The target is transcription factor Pcc1 from Methanomicrobiales, or possibly one domain of it: MAHQAWFTFCTPTAPLLYRALAPELIDQEGMRSTVDLACVDQTTLVMTIEAEDLAALRAALNMWLRLVNVADEVTEMGLATLESSRAVRS

The starting binder is an antibody Fv: VH: QVQLQESGAGLVKPSETLSLTCGVAGGSSRVYADSWIRQPPGKGLEWIGEIYLNGRTNYNPSLKSRVTISVDTSKSQFSLKLSSVTAADTAVYYCARRDLMPGGTVYLLYWGQGTLVTVSS VL: DIQMTQSPSILSASVGDRVTITCRASQSVSSFLAWYQQKPGKAPTLVIYDASDLASGVPSRFSGTESGTEFTLTISSLQPDDFATYYCQQKYSGTLTFGQGTKLEIK

Computed backbone of the complex, before any changes:
Amino acid sequence: MAHQAWFTFCTPTAPLLYRALAPELIDQEGMRSTVDLACVDQTTLVMTIEAEDLAALRAALNMWLRLVNVADEVTEMGLATLESSRAVRS
Amino acid sequence: QVQLQESGAGLVKPSETLSLTCGVAGGSSRVYADSWIRQPPGKGLEWIGEIYLNGRTNYNPSLKSRVTISVDTSKSQFSLKLSSVTAADTAVYYCARRDLMPGGTVYLLYWGQGTLVTVSS
Amino acid sequence: DIQMTQSPSILSASVGDRVTITCRASQSVSSFLAWYQQKPGKAPTLVIYDASDLASGVPSRFSGTESGTEFTLTISSLQPDDFATYYCQQKYSGTLTFGQGTKLEIK
């Protein structure tokens, strides 16, 4: 694998977010990327994406971040929480 | 199965840096986190910190200013440096691994045997 | 900061007894709690994960339960091999925390 992305989502609903996204992991046959998802504590979800080239990585990023956004909206009342957790706490 | 082994000096002088290495053999997980834990003689377990395979770290807030954990994936090793040690840092030091596949875990499944480090003049 | 309060600190019991060790978290940890057994001079070994799931190779006399922020480890019929120190453990917001331990001794 030549390209990798690593995302950390900090949210109080991380276990629920994992459960909402986990079914999508089993339909990865024929994909040019590999996605792994792990709930690493009560408030933290980690997503890794590995792809054979940048085009495959970009496609996987667009799809999976959209899935995360939808799942987050369903599992908690605030989409802004995901955005704040990712962007703000440097 | 994953095998972990601590190594390093068993005696460290006060104010110096404690330095340990954990060698890891086996394992097939693509996502994991490796921890250092210590136990003063006759006392309970204290988590020092962890490092993910991508180099991200989390440290025990009470130790954070003195702790550095690093990883060398080419050698299948990770290390601990604890600076400015005192007698209070005398403990058995363990390395341990959390395999995060599938789904993530919060528990330490694989442990090294532990190594005693004594801080003494 | 999550605190884990483990009780009792020392538990004296006889072979065949039913024993219960309690761990209370200062806030909810959503079943993300583990129990470890440690014998003198040895590394801890996992007994229970996810609050109630038995680790591989652990005898069925061990069980775990949760209710709110209270978690229990139960040994239904204590065996000689079970005399050890037990720790609960959780992870929250990047920090992994152990309870202070319960030493299970022969009465």
């Amino acid at each position: 694998m030549a390209h990798q992305a690593w995302f950390t989502f900090c949210t109080p609903t991380a276990p629920l977010l994992y459960r909402a996204l986990a079914p999508e992991l089993i339909d990865q046959e024929g994909m040019r990327s590999t996605v792994d998802l792990a709930c690493v504590d009560q408030t933290t979800l980690v997503m890794t994406i590995e792809a054979e080239d940048l085009a495959a990585l970009r496609a996987a990023l667009n799809m999976w971040l959209r899935l995360v956004n939808v799942a987050d909206e369903v599992t908690e009342m605030g989409l802004a929480t995901l955005e704040s957790s990712r962007a703000v706490r440097s | 199965q994953v095998q972990l082994q601590e190594s390093g000096a068993g005696l460290v002088k006060p104010s110096e840096t404690l330095s340990l290495t954990c060698g890891v053999a086996g394992g097939s997980s693509r996502v994991y986190a490796d921890s250092w834990i210590r136990q003063p003689p006759g006392k309970g377990l204290e988590w020092i910190g962890e490092i993910y395979l991508n180099g991200r770290t989390n440290y025990n807030p009470s130790l954070k200013s003195r702790v550095t954990i690093s990883v060398d994936t080419s050698k299948s090793q990770f290390s601990l440096k604890l600076s400015s040690v005192t007698a209070a840092d005398t403990a058995v030091y363990y390395c341990a691994r959390r395999d995060l596949m599938p789904g993530g875990t919060v528990y330490l499944l694989y442990w090294g045997q532990g190594t005693l480090v004594t801080v003494s003049s | 900061d999550i605190q884990m309060t483990q009780s009792p600190s020392i538990l004296s019991a006889s072979v065949g007894d039913r024993v219960t060790i309690t761990c209370r978290a200062s806030q909810s940890v959503s079943s993300f709690l583990a129990w470890y057994q440690q014998k003198p001079g040895k590394a801890p070994t996992l007994v229970i994960y996810d609050a109630s799931d038995l680790a591989s190779g652990v005898p069925s006399r061990f069980s775990g339960t949760e209710s709110g922020t209270e978690f229990t480890l139960t040994i239904s019929s204590l065996q000689p091999d079970d005399f050890a120190t037990y720790y609960c453990q959780q992870k929250y917001s990047g920090t992994l925390t152990f309870g202070q331990g319960t030493k299970l001794e022969i009465k």

The site is mainly a face of strands, offering the nonpolar side chains of Trp6, Ala38, Val40 and Val46 alongside the acidic Asp36, Asp41 and Glu50. Pro15 and Tyr18 contribute from a helix, and Gln42 from a loop.

Target residues carry no prefix, while H: and L: mark the binder's heavy and light chains, each numbered sequentially. All structures and outcomes here come from comparing computed predictions, and none is measured. Each candidate is built on the best design so far, the parent sequence, and judged against it.

## Candidate 1

H:R30P replaces a CDR-H1 arginine that forms salt bridges with Asp36 and Glu50. Would the modelled binder hold the target more firmly with proline here?

No, less firmly, and the parent sequence stays. The binder cannot be placed reliably, so the cause is uncertain, though proline both removes the charge and restricts the loop's backbone.

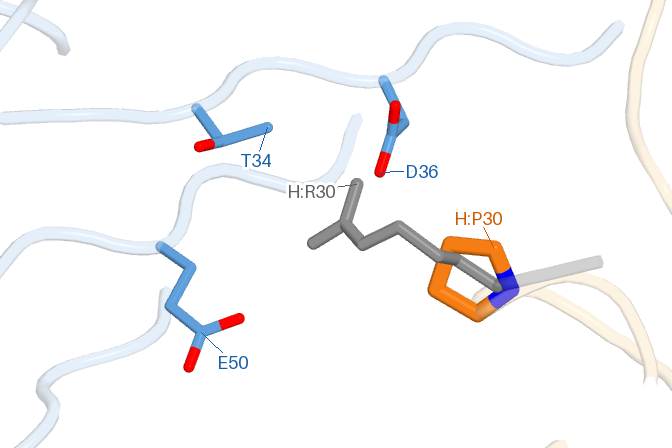
H:R30P beside Thr34, Asp36 and Glu50, with the old side chain gray, the new one orange and target residues blue. Here and below, any dashes link polar atoms that lie close in one sampled model; the discussion ignores those that don't recur across predictions.

## Candidate 2

In H:Y52I + H:T105D + L:V29N, the outgoing tyrosine rests against Trp6 and Val40, and the threonine grazes Cys39 and Val40. The valine meets Gln42 through packing and a backbone hydrogen bond. Is this combination bad news for predicted binding?

Yes, it is, and the edits are dropped. No dependable arrangement emerges. Losing the aromatic ring may matter, but no single edit can be blamed.

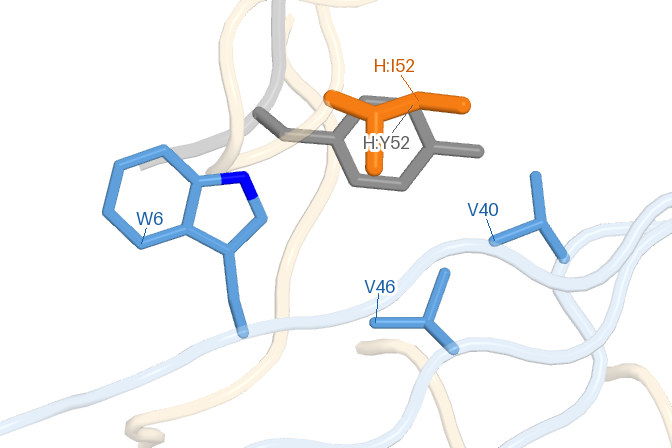
H:Y52I with target residues Trp6, Val40 and Val46.

## Candidate 3

H:L53Q alters a CDR-H2 leucine lying against Trp6. Should we expect it to leave binding intact, or change it?

The prediction changes for the better, and the edit joins the parent sequence. Glutamine still lies against Trp6, and H:Val31 gains contact with Asp36. A polar amide may suit a partly exposed position better, or let the neighboring loop settle closer.

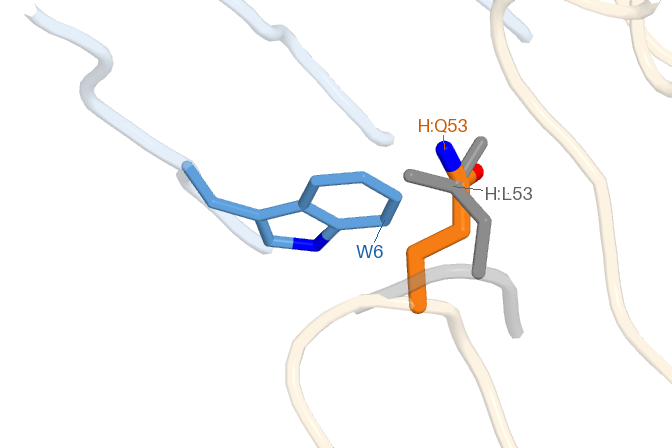
H:L53Q next to the target's Trp6.

## Candidate 4

H:G103I adds a branched side chain to a CDR-H3 glycine whose backbone hydrogen-bonds to that of Cys39. How does this change modelled binding?

It erodes it, so glycine stays. Isoleucine reaches Tyr18, but the backbone bond is gone. The added bulk probably hinders the loop from lining up with the target's strand.

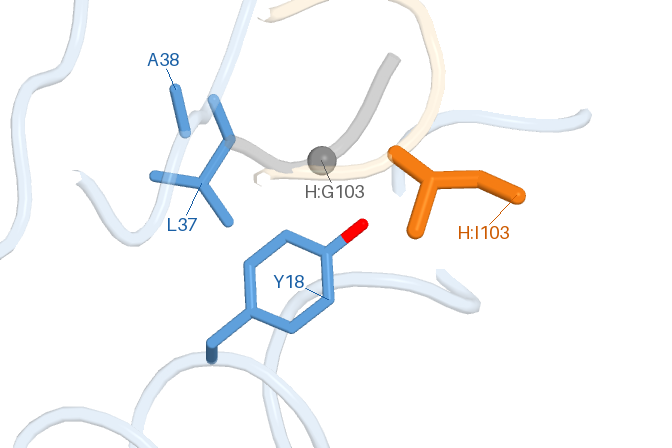
H:G103I with Tyr18, Leu37 and Ala38 of the target.

## Candidate 5

H:N54L replaces a CDR-H2 asparagine that leans on Trp6. Would leucine give a firmer predicted hold?

No, a looser one, and the edit is set aside. Leucine also leans on Trp6, so the contacts do not explain the loss. An aromatic neighbor is evidently not reason enough to make a residue hydrophobic.

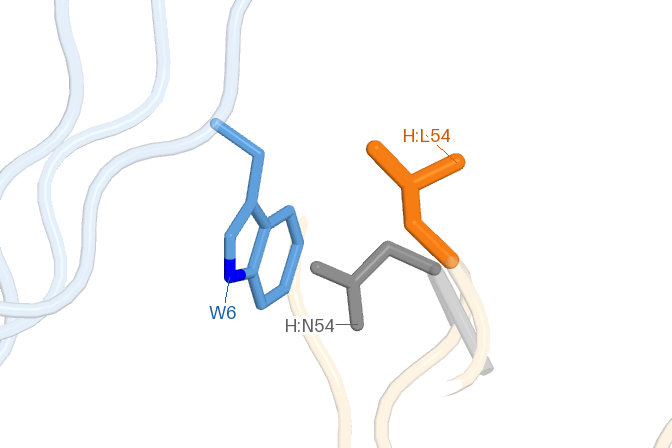
H:N54L beside the target's Trp6.

## Candidate 6

H:M101H changes a CDR-H3 methionine that sits against Asp36. Is that bad news for computed binding?

It is neither good nor bad, and methionine remains. Histidine hydrogen-bonds to Asp36, apparently an even trade, perhaps because both polar groups must give up bonds to water first.

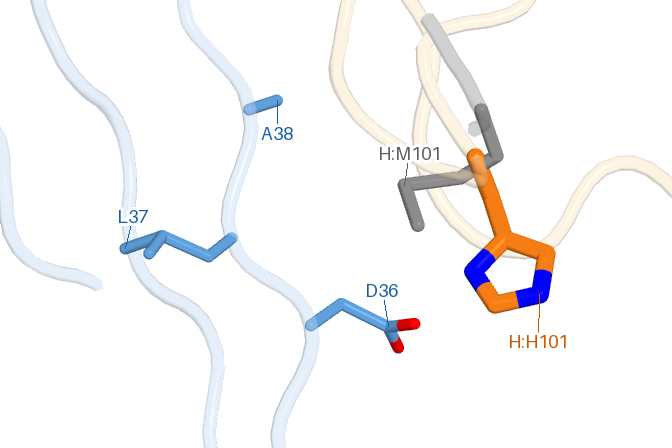
H:M101H with target residues Asp36, Leu37 and Ala38.

## Candidate 7

H:M101Y + H:G104Y + L:F32T replaces the methionine on Asp36, a CDR-H3 glycine skimming Ala38 and Cys39, and a CDR-L1 phenylalanine packed against Pro15, Cys39, Asp41 and Gln42. Should we expect binding to stay intact, or change?

It is predicted to change greatly for the worse, and none of the edits is kept. The binder has no trustworthy placement. Losing the broad phenylalanine contact and crowding CDR-H3 are both plausible causes.

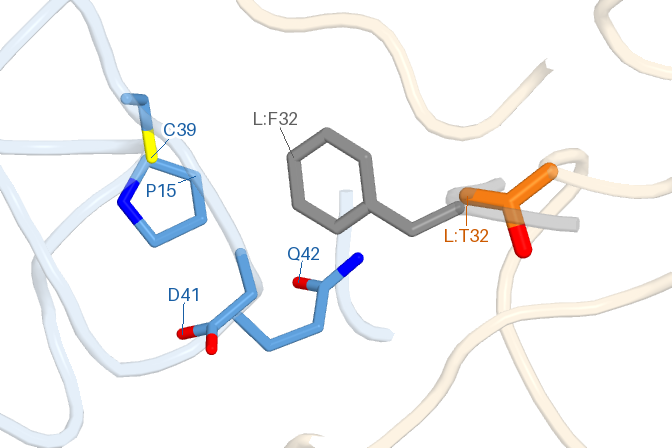
L:F32T among the target's Pro15, Cys39, Asp41 and Gln42.

## Candidate 8

Next comes H:V31I + H:R56I + L:V29I. H:Val31 in CDR-H1 contacts Trp6 and Asp36, H:Arg56 in CDR-H2 packs and hydrogen-bonds with Thr8, and L:Val29 now only brushes Gln42. What do these edits do to predicted binding?

They boost it, and all three enter the parent sequence. H:Ile31 keeps the valine's contacts and adds Ala38, Val46 and Thr48, while H:Ile56 hardly reaches Thr8 and L:Ile29 has no stable contact.

The light chain's contacts also shift. L:Tyr92 gains a backbone-to-backbone bond with Gln42 and L:Ser93 packs against Thr43, whereas L:Phe32 leaves Pro15 and Cys39 and L:Lys91 loses its packing on Asp41. Fuller coverage of the strands by H:Ile31 is a plausible explanation, though that edit is not tested alone.

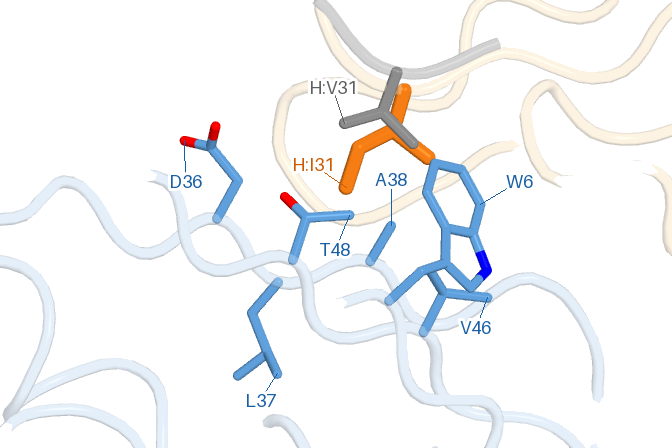
H:V31I with target residues Trp6, Asp36, Leu37, Ala38, Val46 and Thr48.

## Candidate 9

L:G94S alters a CDR-L3 glycine whose backbone hydrogen-bonds to Asp41. Would the modelled binder hold on more firmly with serine?

No, about as firmly as before, so glycine stays. Serine only grazes Asp41, and L:Ser93 loses its packing on Thr43, suggesting that neither interaction contributes much.

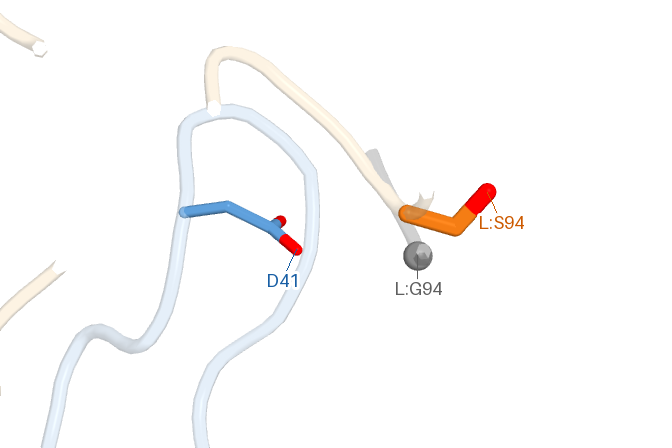
L:G94S beside the target's Asp41.

## Candidate 10

H:R30S shortens the arginine that now packs against Asp36 and forms a salt bridge with it. Is this bad news for predicted binding?

No, it makes little difference, and the parent sequence is unchanged. Serine hydrogen-bonds to Asp36. The charge thus seems dispensable, and proline's earlier cost may reflect its rigidity or its inability to donate a hydrogen bond.

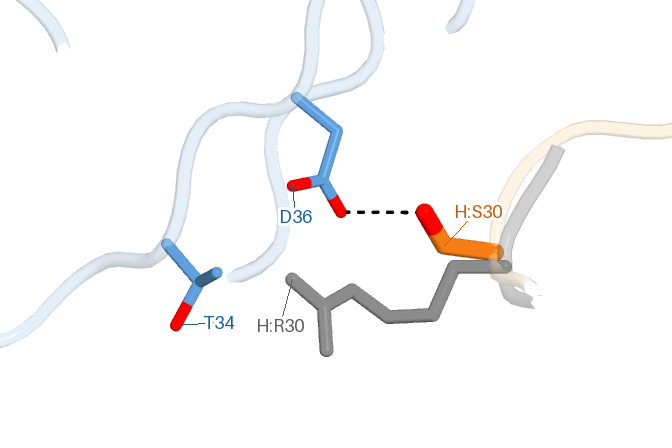
H:R30S with Thr34 and Asp36 of the target.

## Candidate 11

H:Y52R replaces the CDR-H2 tyrosine resting on Trp6 and Val40. Should we expect binding to be preserved, or altered?

The prediction is far worse, and tyrosine stays. Arginine keeps Val40 and hydrogen-bonds to Thr8, but gives up Trp6. Packing also disappears between H:Ile31 and Trp6, L:Phe32 and Asp41, and L:Ser93 and Thr43. The ring probably seats the whole Fv on this nonpolar patch in a way that a flexible, charged chain cannot.

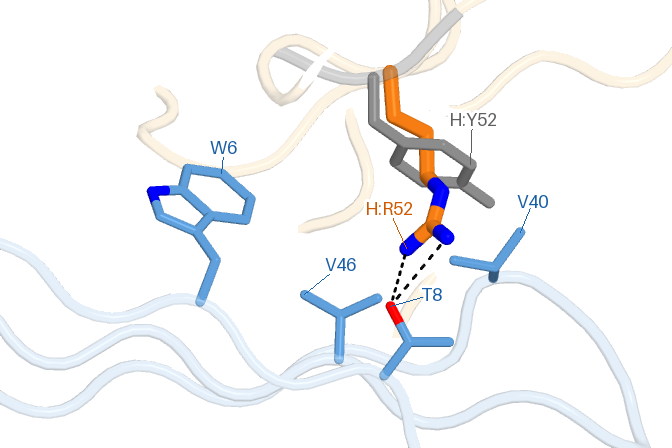
H:Y52R among target residues Trp6, Thr8, Val40 and Val46.

## Candidate 12

L:G94E puts glutamate in place of the glycine whose backbone bonds to Asp41. How does computed binding respond?

It stays much as it is, and the edit is not adopted. Glutamate makes only glancing contact with Asp41. It may turn its charge toward solvent, avoiding repulsion between the two acids.

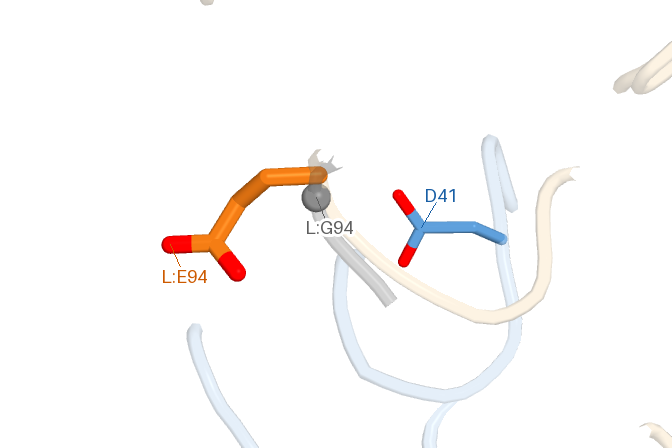
L:G94E next to the target's Asp41.

## Candidate 13

H:R30G + H:Y52D + H:G104A replaces the arginine paired with Asp36, the tyrosine on Trp6 and Val40, and the glycine skimming Ala38 and Cys39. Would the predicted hold be firmer?

No, far weaker, and the parent sequence stands. H:Gly30 makes no lasting contact, H:Asp52 retains only Trp6, and H:Ala104 presses on Cys39 while H:Gly103 loses its backbone bond there. The result fits a need for the tyrosine, although the other edits may share the blame.

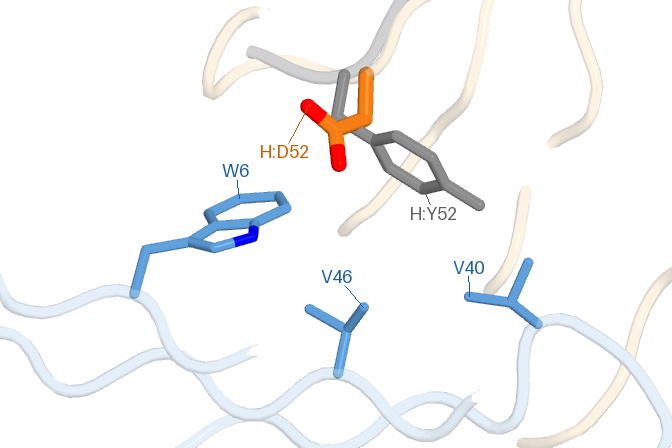
H:Y52D with Trp6, Val40 and Val46 of the target.

## Candidate 14

L:K91S replaces a CDR-L3 lysine that forms a salt bridge with Asp41. Is that bad news for modelled binding?

No, it is good news, and the edit is carried forward. Serine only brushes Val40 and Asp41, but the heavy chain's contacts rearrange. H:Arg30 gains a salt bridge with Glu50, H:Leu100 moves from Val40 to Ala38, and H:Gly104 bonds backbone to backbone with Cys39. Meanwhile H:Ile31 leaves Trp6 and H:Met101 leaves Asp36. The smaller residue may allow an overall fit worth more than the lysine's salt bridge.

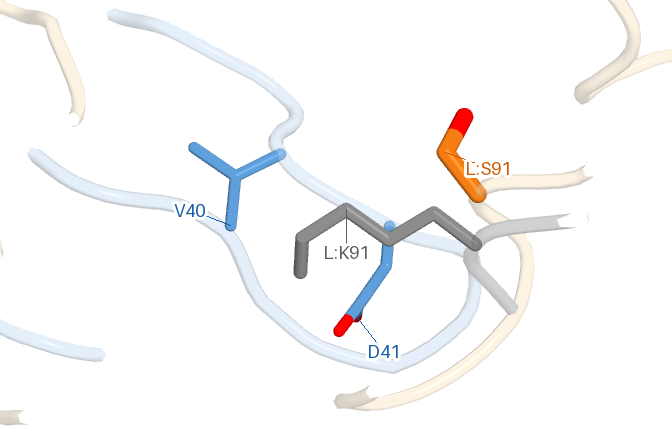
L:K91S beside target residues Val40 and Asp41.

## Candidate 15

In H:I31N + H:R98M + H:T105W, the outgoing isoleucine covers Asp36, Leu37, Ala38, Val46 and Thr48. In CDR-H3, the arginine hydrogen-bonds to the backbone of Val40 and the threonine grazes Cys39. Should we expect binding to remain intact, or change?

It changes sharply for the worse in the prediction, and the edits are discarded. With no reliable arrangement to inspect, lost nonpolar packing, a lost hydrogen bond and tryptophan's bulk all remain possible causes.

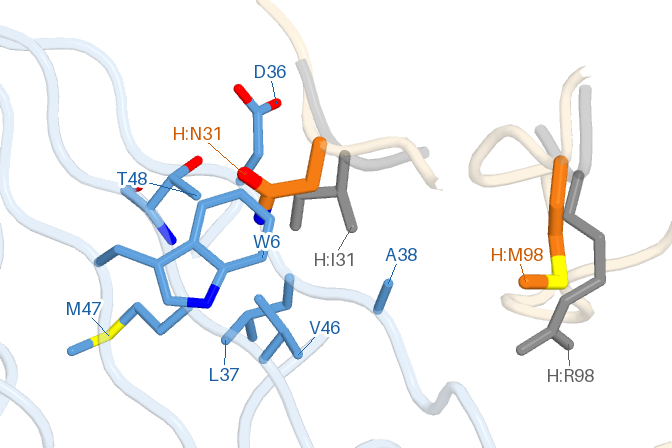
H:I31N + H:R98M, laid onto the parent sequence's pose, with Trp6, Asp36, Leu37, Ala38, Val46, Met47 and Thr48.

## Candidate 16

H:N54S + H:G103S + L:G94S replaces the asparagine on Trp6, a glycine now just brushing Tyr18, and the glycine bonded to Asp41. What happens to predicted binding?

It is left about as it is, and the parent sequence stays. H:Ser54 keeps Trp6, while H:Ser103 and L:Ser94 lightly touch Tyr18 and Asp41, respectively. H:Ser103 may be tolerated because it is smaller than isoleucine, or because the Cys39 bond now belongs to H:Gly104.

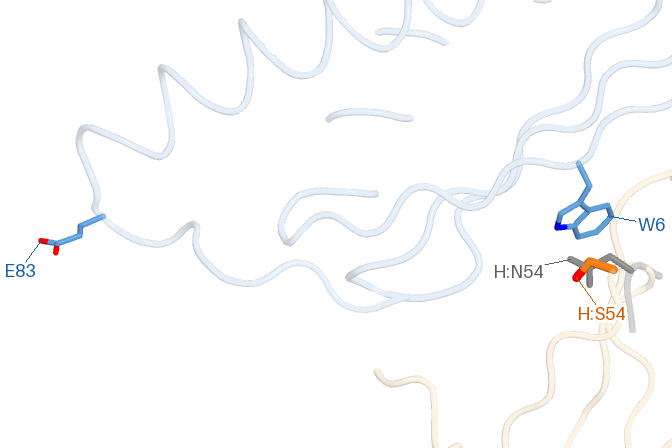
H:N54S with the target's Trp6 and Glu83.

## Candidate 17

H:I56R restores arginine where isoleucine scarcely reaches Thr8 and Glu83. Would the modelled binder hold on more firmly?

No, about as firmly, so isoleucine remains. Arginine only skims Thr8 and Thr44, which suggests that this position had little part in the gain of candidate 8.

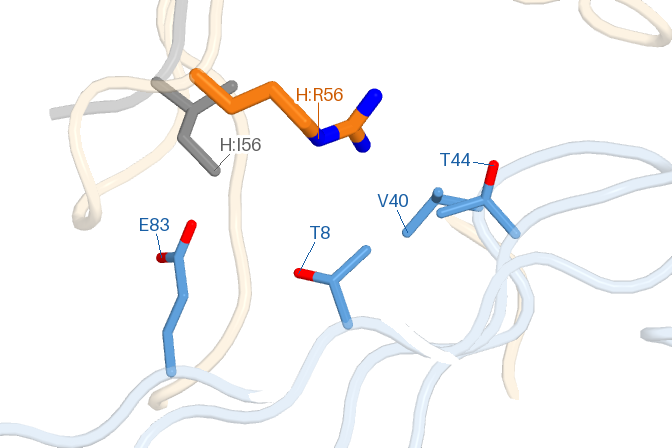
H:I56R with target residues Thr8, Val40, Thr44 and Glu83.

## What the predictions favor

The best design is candidate 14, carrying H:V31I + H:L53Q + H:R56I + L:V29I + L:K91S. It has a confidently modelled interface and is predicted to bind far better than the start.

Its sequence is: VH: QVQLQESGAGLVKPSETLSLTCGVAGGSSRIYADSWIRQPPGKGLEWIGEIYQNGITNYNPSLKSRVTISVDTSKSQFSLKLSSVTAADTAVYYCARRDLMPGGTVYLLYWGQGTLVTVSS VL: DIQMTQSPSILSASVGDRVTITCRASQSISSFLAWYQQKPGKAPTLVIYDASDLASGVPSRFSGTESGTEFTLTISSLQPDDFATYYCQQSYSGTLTFGQGTKLEIK

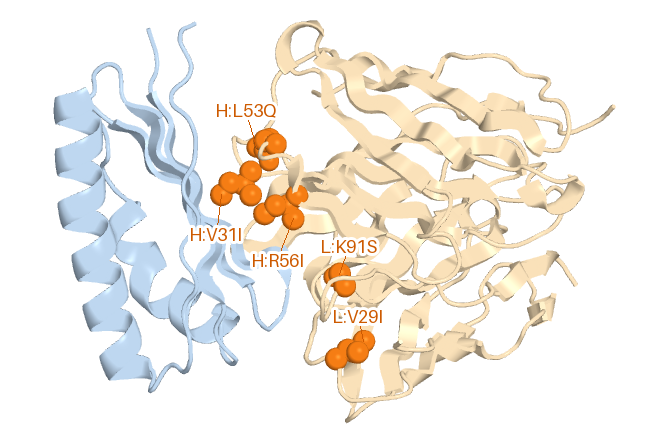
The whole final complex, with the target pale blue, the binder pale orange and side chains that differ from the start as orange spheres.

The predictions favor a binder that covers the strands with nonpolar side chains, most clearly the aromatic H:Tyr52 on Trp6 and Val40, and probably H:Ile31 across Ala38, Val46 and Thr48. Beside Trp6, the polar H:Gln53 and H:Asn54 fare better than leucine. CDR-H3 appears best served by small residues, such as H:Gly103 and H:Gly104, that let its backbone pair with Cys39, and the small L:Ser91 is preferred to lysine. H:Arg98 at the Val40 backbone and L:Phe32 and L:Tyr92 around Gln42 look worth keeping, though no candidate isolates them.

Salt bridges count for less than the acidic surface suggests, since serine can stand in for H:Arg30. H:Ile56, H:Met101 and L:Gly94 also tolerate the single edits tried. The predictions argue against proline in place of H:Arg30, bulk where CDR-H3 meets the strand and, above all, a charged residue in place of H:Tyr52.